# Designing a nanobody against a lactococcin 972 family bacteriocin

Our target is a lactococcin 972 family bacteriocin from Kroppenstedtia, possibly one domain of it.

Target sequence: MSLALALTFASVSSANAASGSVDLTDVAPLKSDAVTPFSENVGGGTWDYGTRLVNFGTQKEVYSNYYHATKNHGSTAQIGTKSNSSCVRPKSTSYASARGGLFDSTRAFWNTSCKP

Starting nanobody, numbered sequentially along the chain: EVQLVESGGGLVQTGGSLRLSCTASGSISSLNGMGWYRQVPGTQYELVAGIFRSGSIIYEDSVKGRFTISRDNAKNTLYLQMNSLKPEDTGMYYCAGYSGVLQKLSWGQGTQVTVSS

Predicted starting complex, target first:
């Protein structure tokens, strides 16, 4: 008597590479670049991001730096209409930064889905 | 689209005080942020103080402790209280506001502040 085979299908595409973002539009930028204001463990990697004043306070820089030891990974920095991205192989940090107006819409992203 | 009009500038002696006002033609509560910038003619604009929609505030180092930015959303007005004024505070002061919905930065026409020795 054969037992019915219950195949457990791993949900094939539901485990897409992780990604995330944060809205930094309303976050007051740092005046000093001595300390990274935000560092988080996300997606199995380390994500450092933030904003800082540049150009005598007339501009803001957003940065998004993401390290992952085992997966291809990337980061994106967006401010106003500007968007800069990077995608790197494991054991390197993806660096991304962009500059715009102090009050521009501002967002940082990380992912483990990009292909270098 | 938001029109901004500054007032309150003038001539004042060192150690004196002024209060700048910036009245908007529309709601300021929807702006991503507002701020005061200043310029001596022939120089670059510099940020004096900014206030974000969240209420976070930033000041230029030379004015910290002397100037206070505030806003009244009901009156659609941004303020800059300037105390202990110095000759190096002399310049044209501009109100600026940013609408993220319109992706537009609006500037006022400026108000002159002159601090005499």
């Amino acid at each position: 008597m054969s037992l019915a085979l219950a195949l457990t299908f791993a949900s094939v595409s539901s485990a897409n590479a992780a990604s995330g973002s944060v809205d930094l539009t309303d976050v007051a930028p740092l005046k000093s670049d001595a300390v990274t204001p935000f560092s988080e463990n996300v997606g199995g990697g380390t994500w450092d991001y933030g904003t800082r004043l540049v150009n005598f306070g007339t501009q803001k820089e957003v940065y998004s730096n993401y390290y992952h030891a085992t997966k291809n990974h990337g980061s994106t920095a967006q401010i106003g209409t500007k968007s800069n991205s990077s995608c790197v192989r494991p054991k390197s940090t993806s660096y991304a930064s962009a500059r715009g107006g102090l009050f521009d819409s501002t967002r940082a992203f990380w992912n483990t889905s990009c292909k270098p | 689209e938001v029109q901004l009009v500054e007032s309150g500038g003038g001539l004042v002696q060192t150690g004196g005080s002024l209060r700048l006002s910036c009245t908007a033609s529309g709601s300021i509560s929807s702006l991503n942020g507002m701020g005061w910038y200043r310029q001596v003619p022939g120089t670059q604009y510099e940020l004096v103080a900014g206030i974000f929609r969240s209420g976070s505030i930033i000041y230029e180092d030379s004015v910290k402790g002397r100037f206070t930015i505030s806003r009244d959303n009901a009156k659609n007005t941004l303020y800059l209280q300037m105390n202990s004024l110095k000759p190096e505070d002399t310049g044209m002061y501009y109100c600026a506001g940013y609408s993220g919905v319109l992706q537009k930065l609006s500037w006022g026409q400026g108000t002159q502040v002159t601090v005499s020795s």

Every structure and binding effect here is a computed estimate that only experiments could confirm.

## CDR2 and CDR3 at the target's loops

We begin with F52G, and the binder is now predicted to bind the target less readily. Its Phe52, in CDR2, lies against target Asp26, Ala28, Pro29, Leu102 and Phe103. With glycine, the model cannot settle on a placement, probably because the ring bridging these two loops is gone.

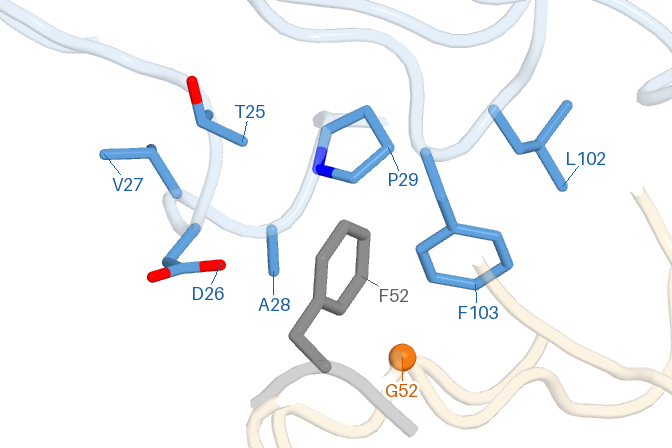
F52G beside target Asp26, Pro29, Leu102 and Phe103, with the old side chain gray, the new one orange and target residues blue. In every panel, a dashed line is a polar contact in that particular model; a bond that most other predictions lack is treated as absent in the text.

According to the prediction, the mutant with Y98R and L105F binds about as well as the parent sequence, our best design so far. In CDR3, Tyr98 rests on target Phe103 and Asp104, whereas arginine only grazes Phe103. The binder's new Phe105 reaches that ring, where leucine had no lasting contact, so gains may offset losses. We keep neither swap.

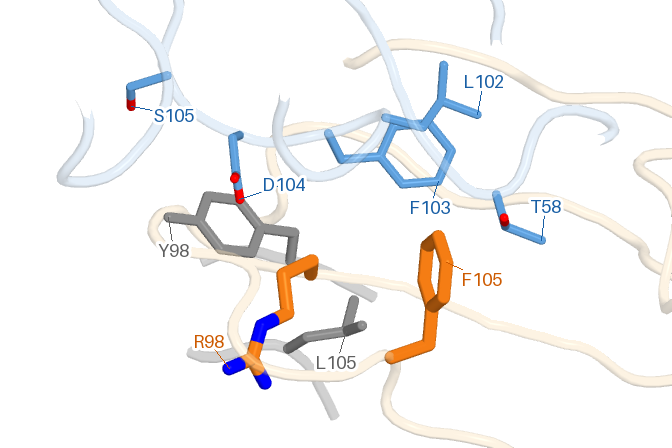
Y98R and L105F near target Thr58, Phe103 and Asp104.

Under G50R, predicted binding is worse. The binder's Gly50, in CDR2, just brushes target Phe103, and the arginine mutant has no reliable pose. A long, charged side chain probably fits poorly beside this hydrophobic patch.

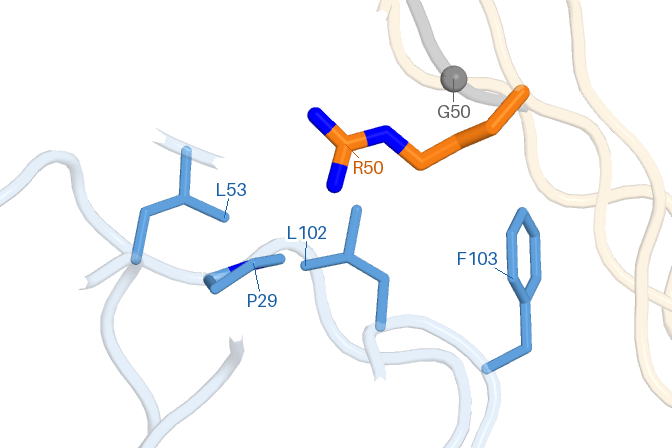
G50R with target Pro29, Leu53, Leu102 and Phe103.

For S54G with S56D, the model expects binding to fall. In CDR2, Ser54 sits against target Asp26, and Ser56 lightly touches Asp26 and Ala28. The mutant finds no convincing placement. Repulsion between the aspartates is plausible, but so is a loop loosened by glycine.

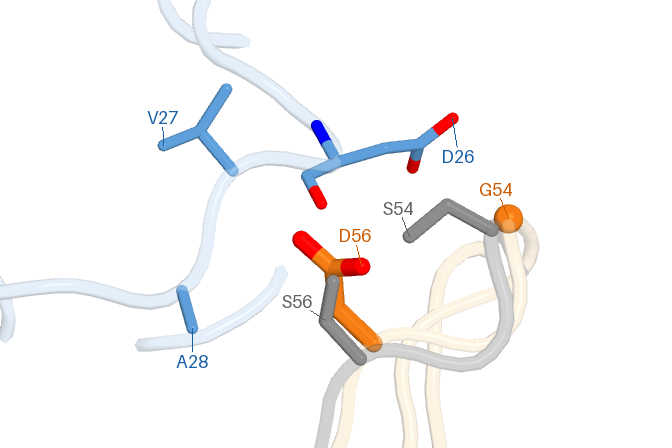
S54G and S56D beside target Asp26, Val27 and Ala28.

Introduced into the parent sequence, Y98E and V101A produce a predicted gain in binding. Where Tyr98 leaned on target Phe103 and Asp104, glutamate lies against Gly101 and Phe103 and hydrogen-bonds to the backbone of Leu102, Phe103 and Asp104. A carboxylate suits a run of backbone NH groups, which may outweigh the negative charge of Asp104 nearby.

Binder position 101 makes no steady contact either way. The pose also shifts: framework Tyr37 gains a hydrogen bond to the backbone of target Gly57, while Gln44 loses one to target Asn55. We cannot divide the credit, and both swaps go forward.

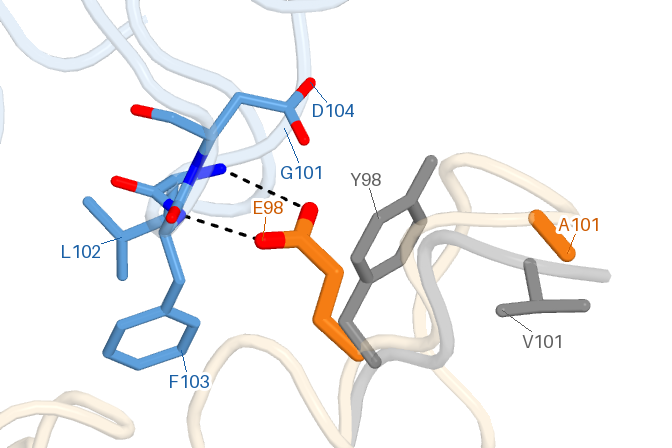
Y98E and V101A by target Gly101 through Asp104, with the old binder laid onto the new pose.

The predicted outcome of G35A with S54E is a complex of about unchanged stability. In CDR1, alanine skims target Leu102 as well as the Phe103 that glycine brushed. In CDR2, glutamate gives up Ser54's hydrogen bond to target Asp26. The pose moves, and binder Tyr37 picks up target Leu53 and Leu102, perhaps in compensation. The parent sequence stays.

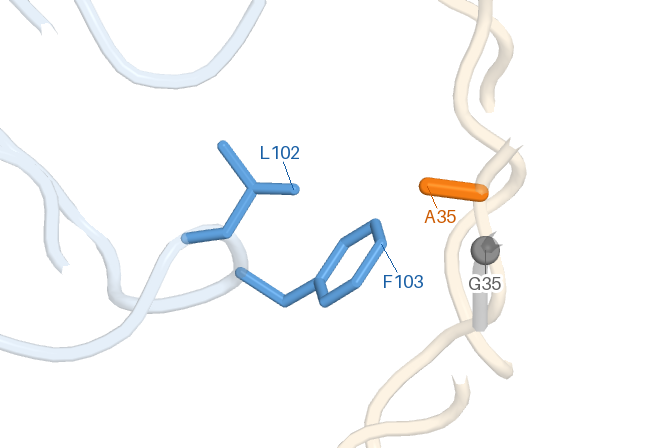
G35A next to target Leu102 and Phe103.

With I58L, the binder is expected to bind more readily. This CDR2 side chain trades its contact with target Ala28 for one with Pro29, and framework Asp61 gains a salt bridge to target Lys31. Leucine branches farther from the backbone than isoleucine, which may seat it better against the proline ring. We carry it forward.

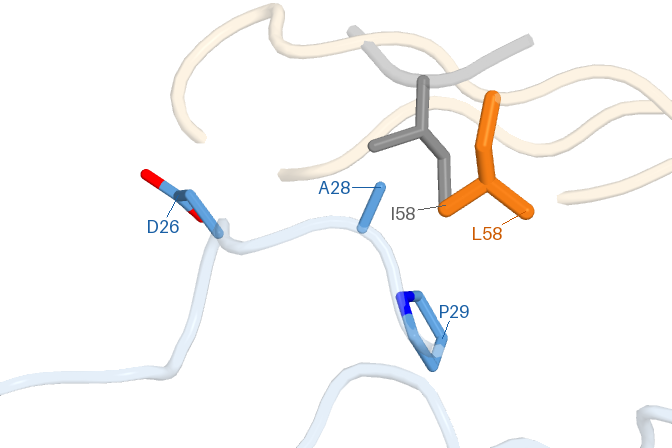
I58L alongside target Asp26, Ala28 and Pro29.

According to the prediction, the mutant with S56R and E98D binds far worse than the parent sequence. Arg56 keeps serine's contact with target Asp26 and adds a hydrogen bond to its backbone. But Asp98 loses all of glutamate's backbone bonds while remaining near the like charge of target Asp104. Being a carbon shorter, it may pay the penalty without reaching the reward. The salt bridge from binder Asp61 goes too.

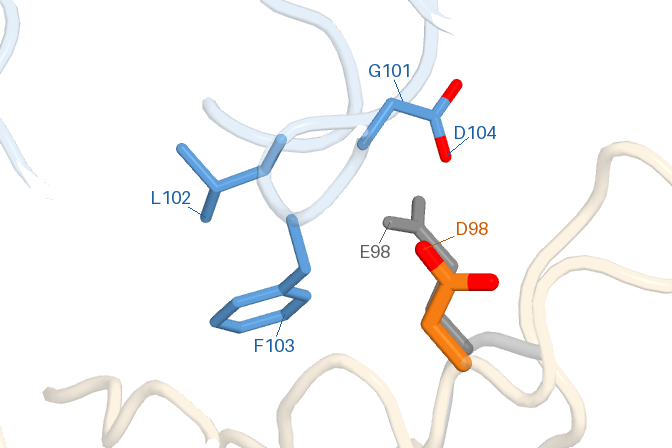
E98D beside target Gly101, Leu102, Phe103 and Asp104.

## CDR1 and its neighbors around target Phe103

Under G35P and F52L, predicted binding is much worse. Proline presses on target Phe103, which glycine only brushed, while Leu52 keeps Phe103 but loses phenylalanine's contact with Asp26. Binder Tyr37 and Leu47 also let go of target Thr58 and Leu102, respectively. Proline may distort the binder's strand, or leucine may be too small to span both loops.

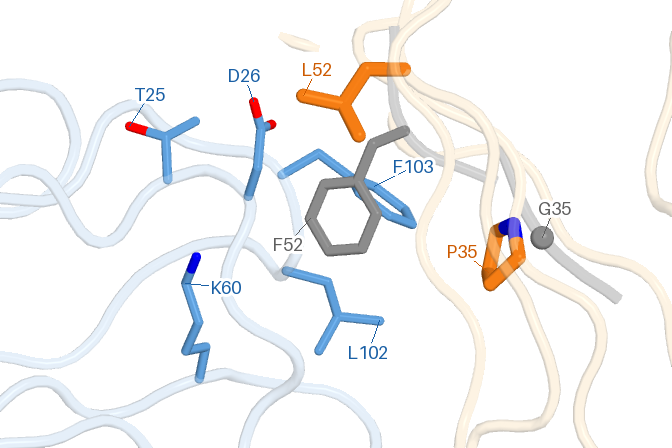
G35P and F52L with target Thr25, Asp26, Leu102 and Phe103.

For G33W, the model expects binding to fall sharply. The binder's Gly33 sits at the edge of target Phe103, and with tryptophan no dependable pose emerges. There may be no room for a side chain, or CDR1 may need a backbone shape that glycine allows.

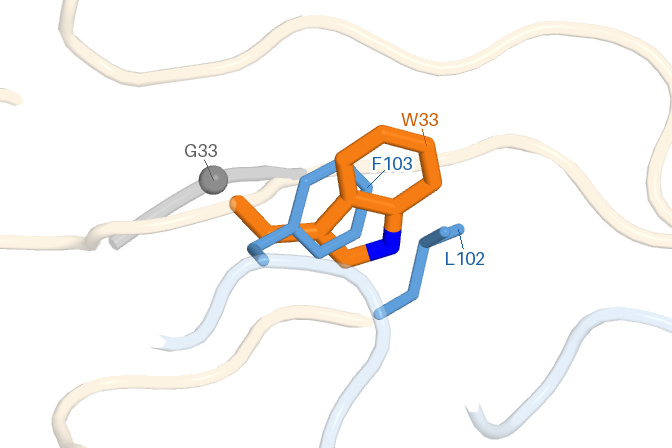
G33W near target Leu102 and Phe103, with the mutant laid onto the earlier design's pose.

Introduced together, M34W and G50L produce a large predicted loss in binding. Binder residue 34 scarcely meets target Phe103 either way. Leu50 reaches target Leu102, but binder Leu47 loses that same partner, and hydrogen bonds to target Asp104 and Asp26 disappear. As with arginine, bulk at 50 may crowd the interface, though tryptophan could also disturb the nanobody's core.

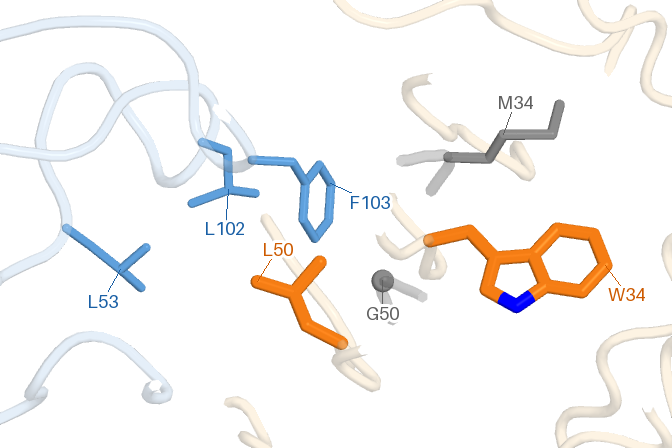
M34W and G50L near target Leu53, Leu102 and Phe103.

For N32H with E98L, the predicted outcome is a strongly destabilized complex. In the parent sequence, Asn32 rests on target Phe103 and hydrogen-bonds to Asp104, while Glu98 holds that loop's backbone. The mutant cannot be placed with confidence. Leucine's side chain makes no hydrogen bonds, a likely cause, although histidine may contribute.

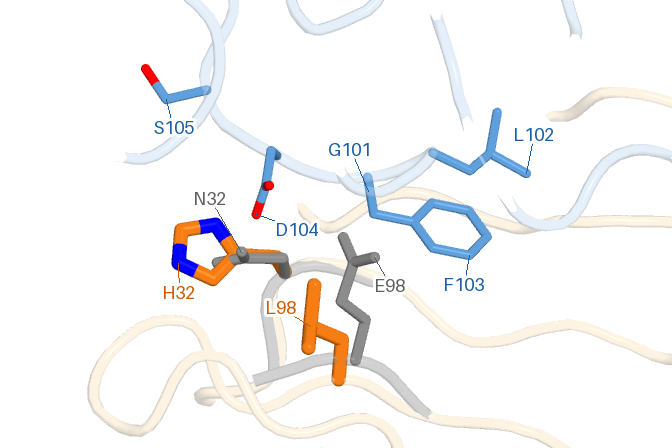
N32H and E98L by target Gly101 through Ser105, with the mutant laid onto the earlier design's pose.

Carrying G33A and Q103N, the binder is predicted to bind far less readily. The swaps replace the glycine bordering target Phe103 and shorten a CDR3 glutamine that touches and hydrogen-bonds to target Thr81. Again there is no trustworthy pose. The tryptophan result makes position 33 a suspect, but this pair does not isolate it.

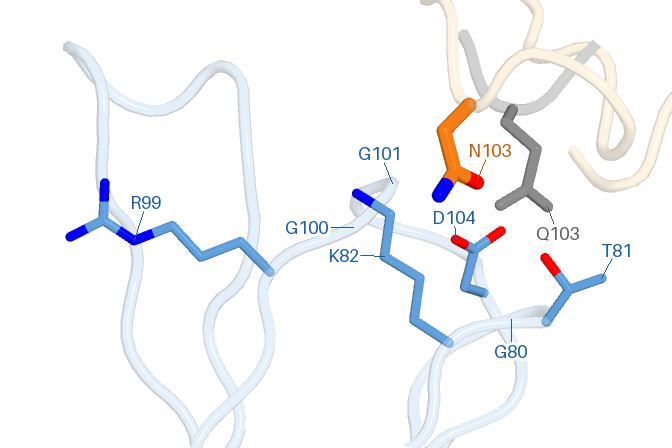
Q103N near target Gly80, Thr81, Gly101 and Asp104.

According to the prediction, the mutant with N32L and I51V binds worse than the parent sequence. Leu32 preserves asparagine's contact with target Phe103 but cannot hydrogen-bond to Asp104, and binder Glu98 loses its bond to the Asp104 backbone. Binder position 51 remains marginal to Phe103. The weakened polar network may be responsible, though valine could alter the binder's internal packing.

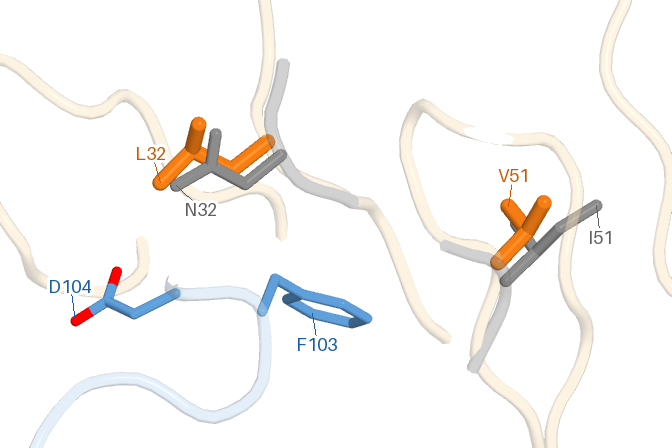
N32L and I51V beside target Phe103 and Asp104.

## CDR3 near target Thr58 and Thr81

Under L105E, computed binding is worse. In the parent sequence's present pose, binder Leu105 lies against target Thr58, while glutamate finds no steady partner. Threonine's methyl group offers a small nonpolar surface, which presumably suits leucine better than a carboxylate.

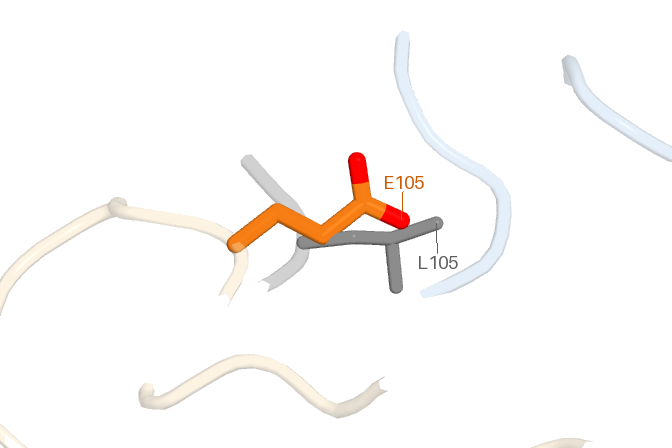
L105E with the old binder laid onto the new pose and no target residue close enough to be drawn.

For I57T with Q103G, the model expects binding to rise. Binder position 57, in CDR2, has no lasting target contact before or after. Gly103 surrenders glutamine's hold on target Thr81 and only skims target Gly101 and Asp104, but binder Ala101 now makes a backbone-to-backbone hydrogen bond with Thr81. Glycine may let CDR3 settle closer, although threonine's share is unknown. Binder Asn32 loses its bond to target Asp104, so that bond looks dispensable. Both swaps join the parent sequence.

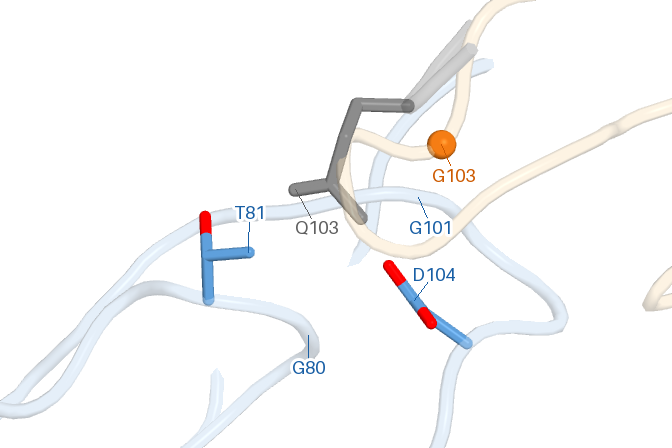
Q103G near target Gly80, Thr81, Gly101 and Asp104.

Introduced into this parent sequence, L105A produces a predicted loss in binding. Alanine lacks leucine's contact with target Thr58, and framework Tyr45 comes away from target Phe56 and Thr58. Binder Asn32 regains its bond to target Asp104, but Glu98 loses its own to that residue's backbone. Together with the glutamate result, this suggests that 105 needs a sizeable nonpolar side chain.

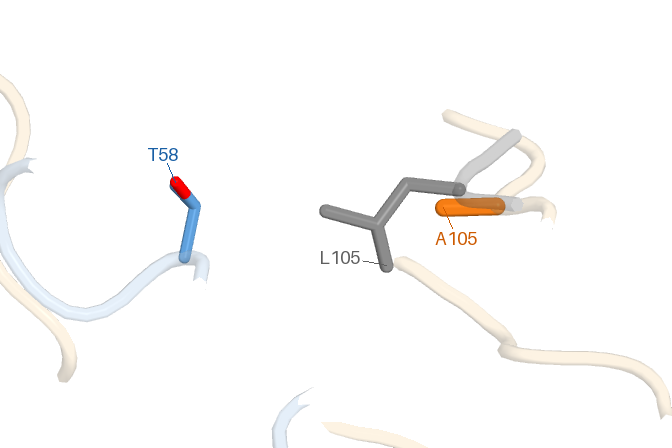
L105A next to target Thr58.

The predicted outcome of E98Y with A101V, which restores two starting residues, is a greatly destabilized complex. No credible pose remains. Tyrosine cannot reproduce glutamate's set of bonds to the target backbone, and valine may hinder the close approach of binder residue 101 to target Thr81. The pair appears to matter in this background too.

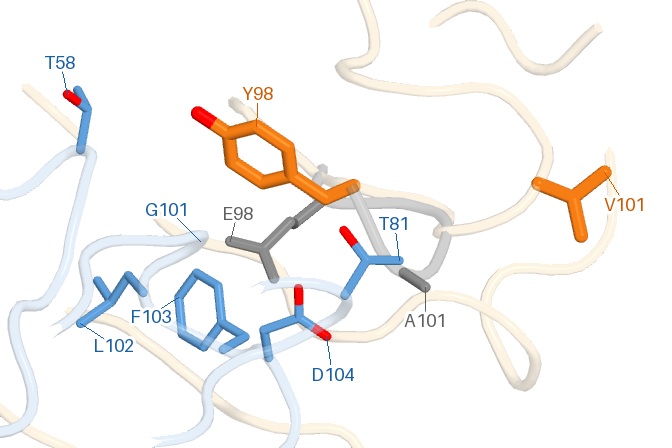
E98Y and A101V near target Thr81 and Gly101 through Asp104, with the mutant laid onto the earlier design's pose.

## What this target wants

The best design carries I57T, I58L, Y98E, V101A and Q103G. It is predicted to bind far better than the start, with a confidently modelled interface.

Final sequence: EVQLVESGGGLVQTGGSLRLSCTASGSISSLNGMGWYRQVPGTQYELVAGIFRSGSTLYEDSVKGRFTISRDNAKNTLYLQMNSLKPEDTGMYYCAGESGALGKLSWGQGTQVTVSS

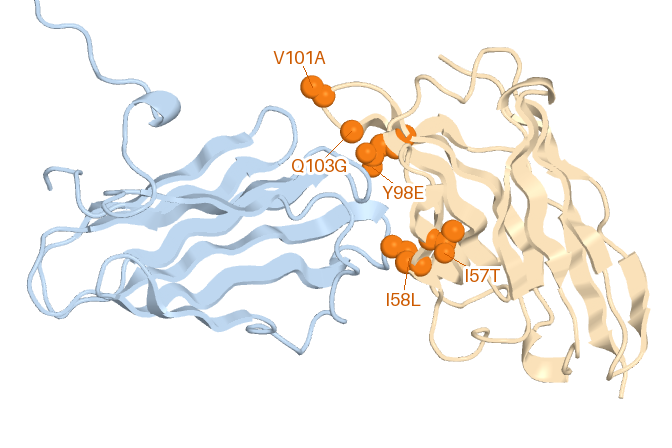
The whole final complex, with the target pale blue, the binder pale orange and side chains that differ from the start as orange spheres.

The predictions favor a binder that holds the target's loop from Gly101 to Asp104 by its backbone. Glutamate at binder position 98 appears to have the right reach and chemistry, though it was always changed alongside another residue. They also favor phenylalanine at 52, spanning target Thr25, Asp26 and Phe103, and leucine at 105, against target Thr58. Small residues at binder positions 101 and 103 accompany the backbone bond to target Thr81. Leucine is preferred to isoleucine at 58, although its Pro29 contact is not evident in the final model.

Around these, the binder's Tyr37, Gln44, Tyr45, Leu47 and Trp107 cover the target's Leu53 and Phe56 to Thr58. Its Glu60 and Asp61 pair with target Lys31, its Asn32 rests on target Phe103, and its serines at 54 and 56 meet target Asp26. Those framework contacts were never tested by direct swaps.

The predictions argue against replacing the binder's glycines at 33 and 50, removing the ring at 52, or putting alanine or glutamate at 105. With less certainty, because the swaps came in pairs, they disfavor proline at 35 and any loss of Glu98.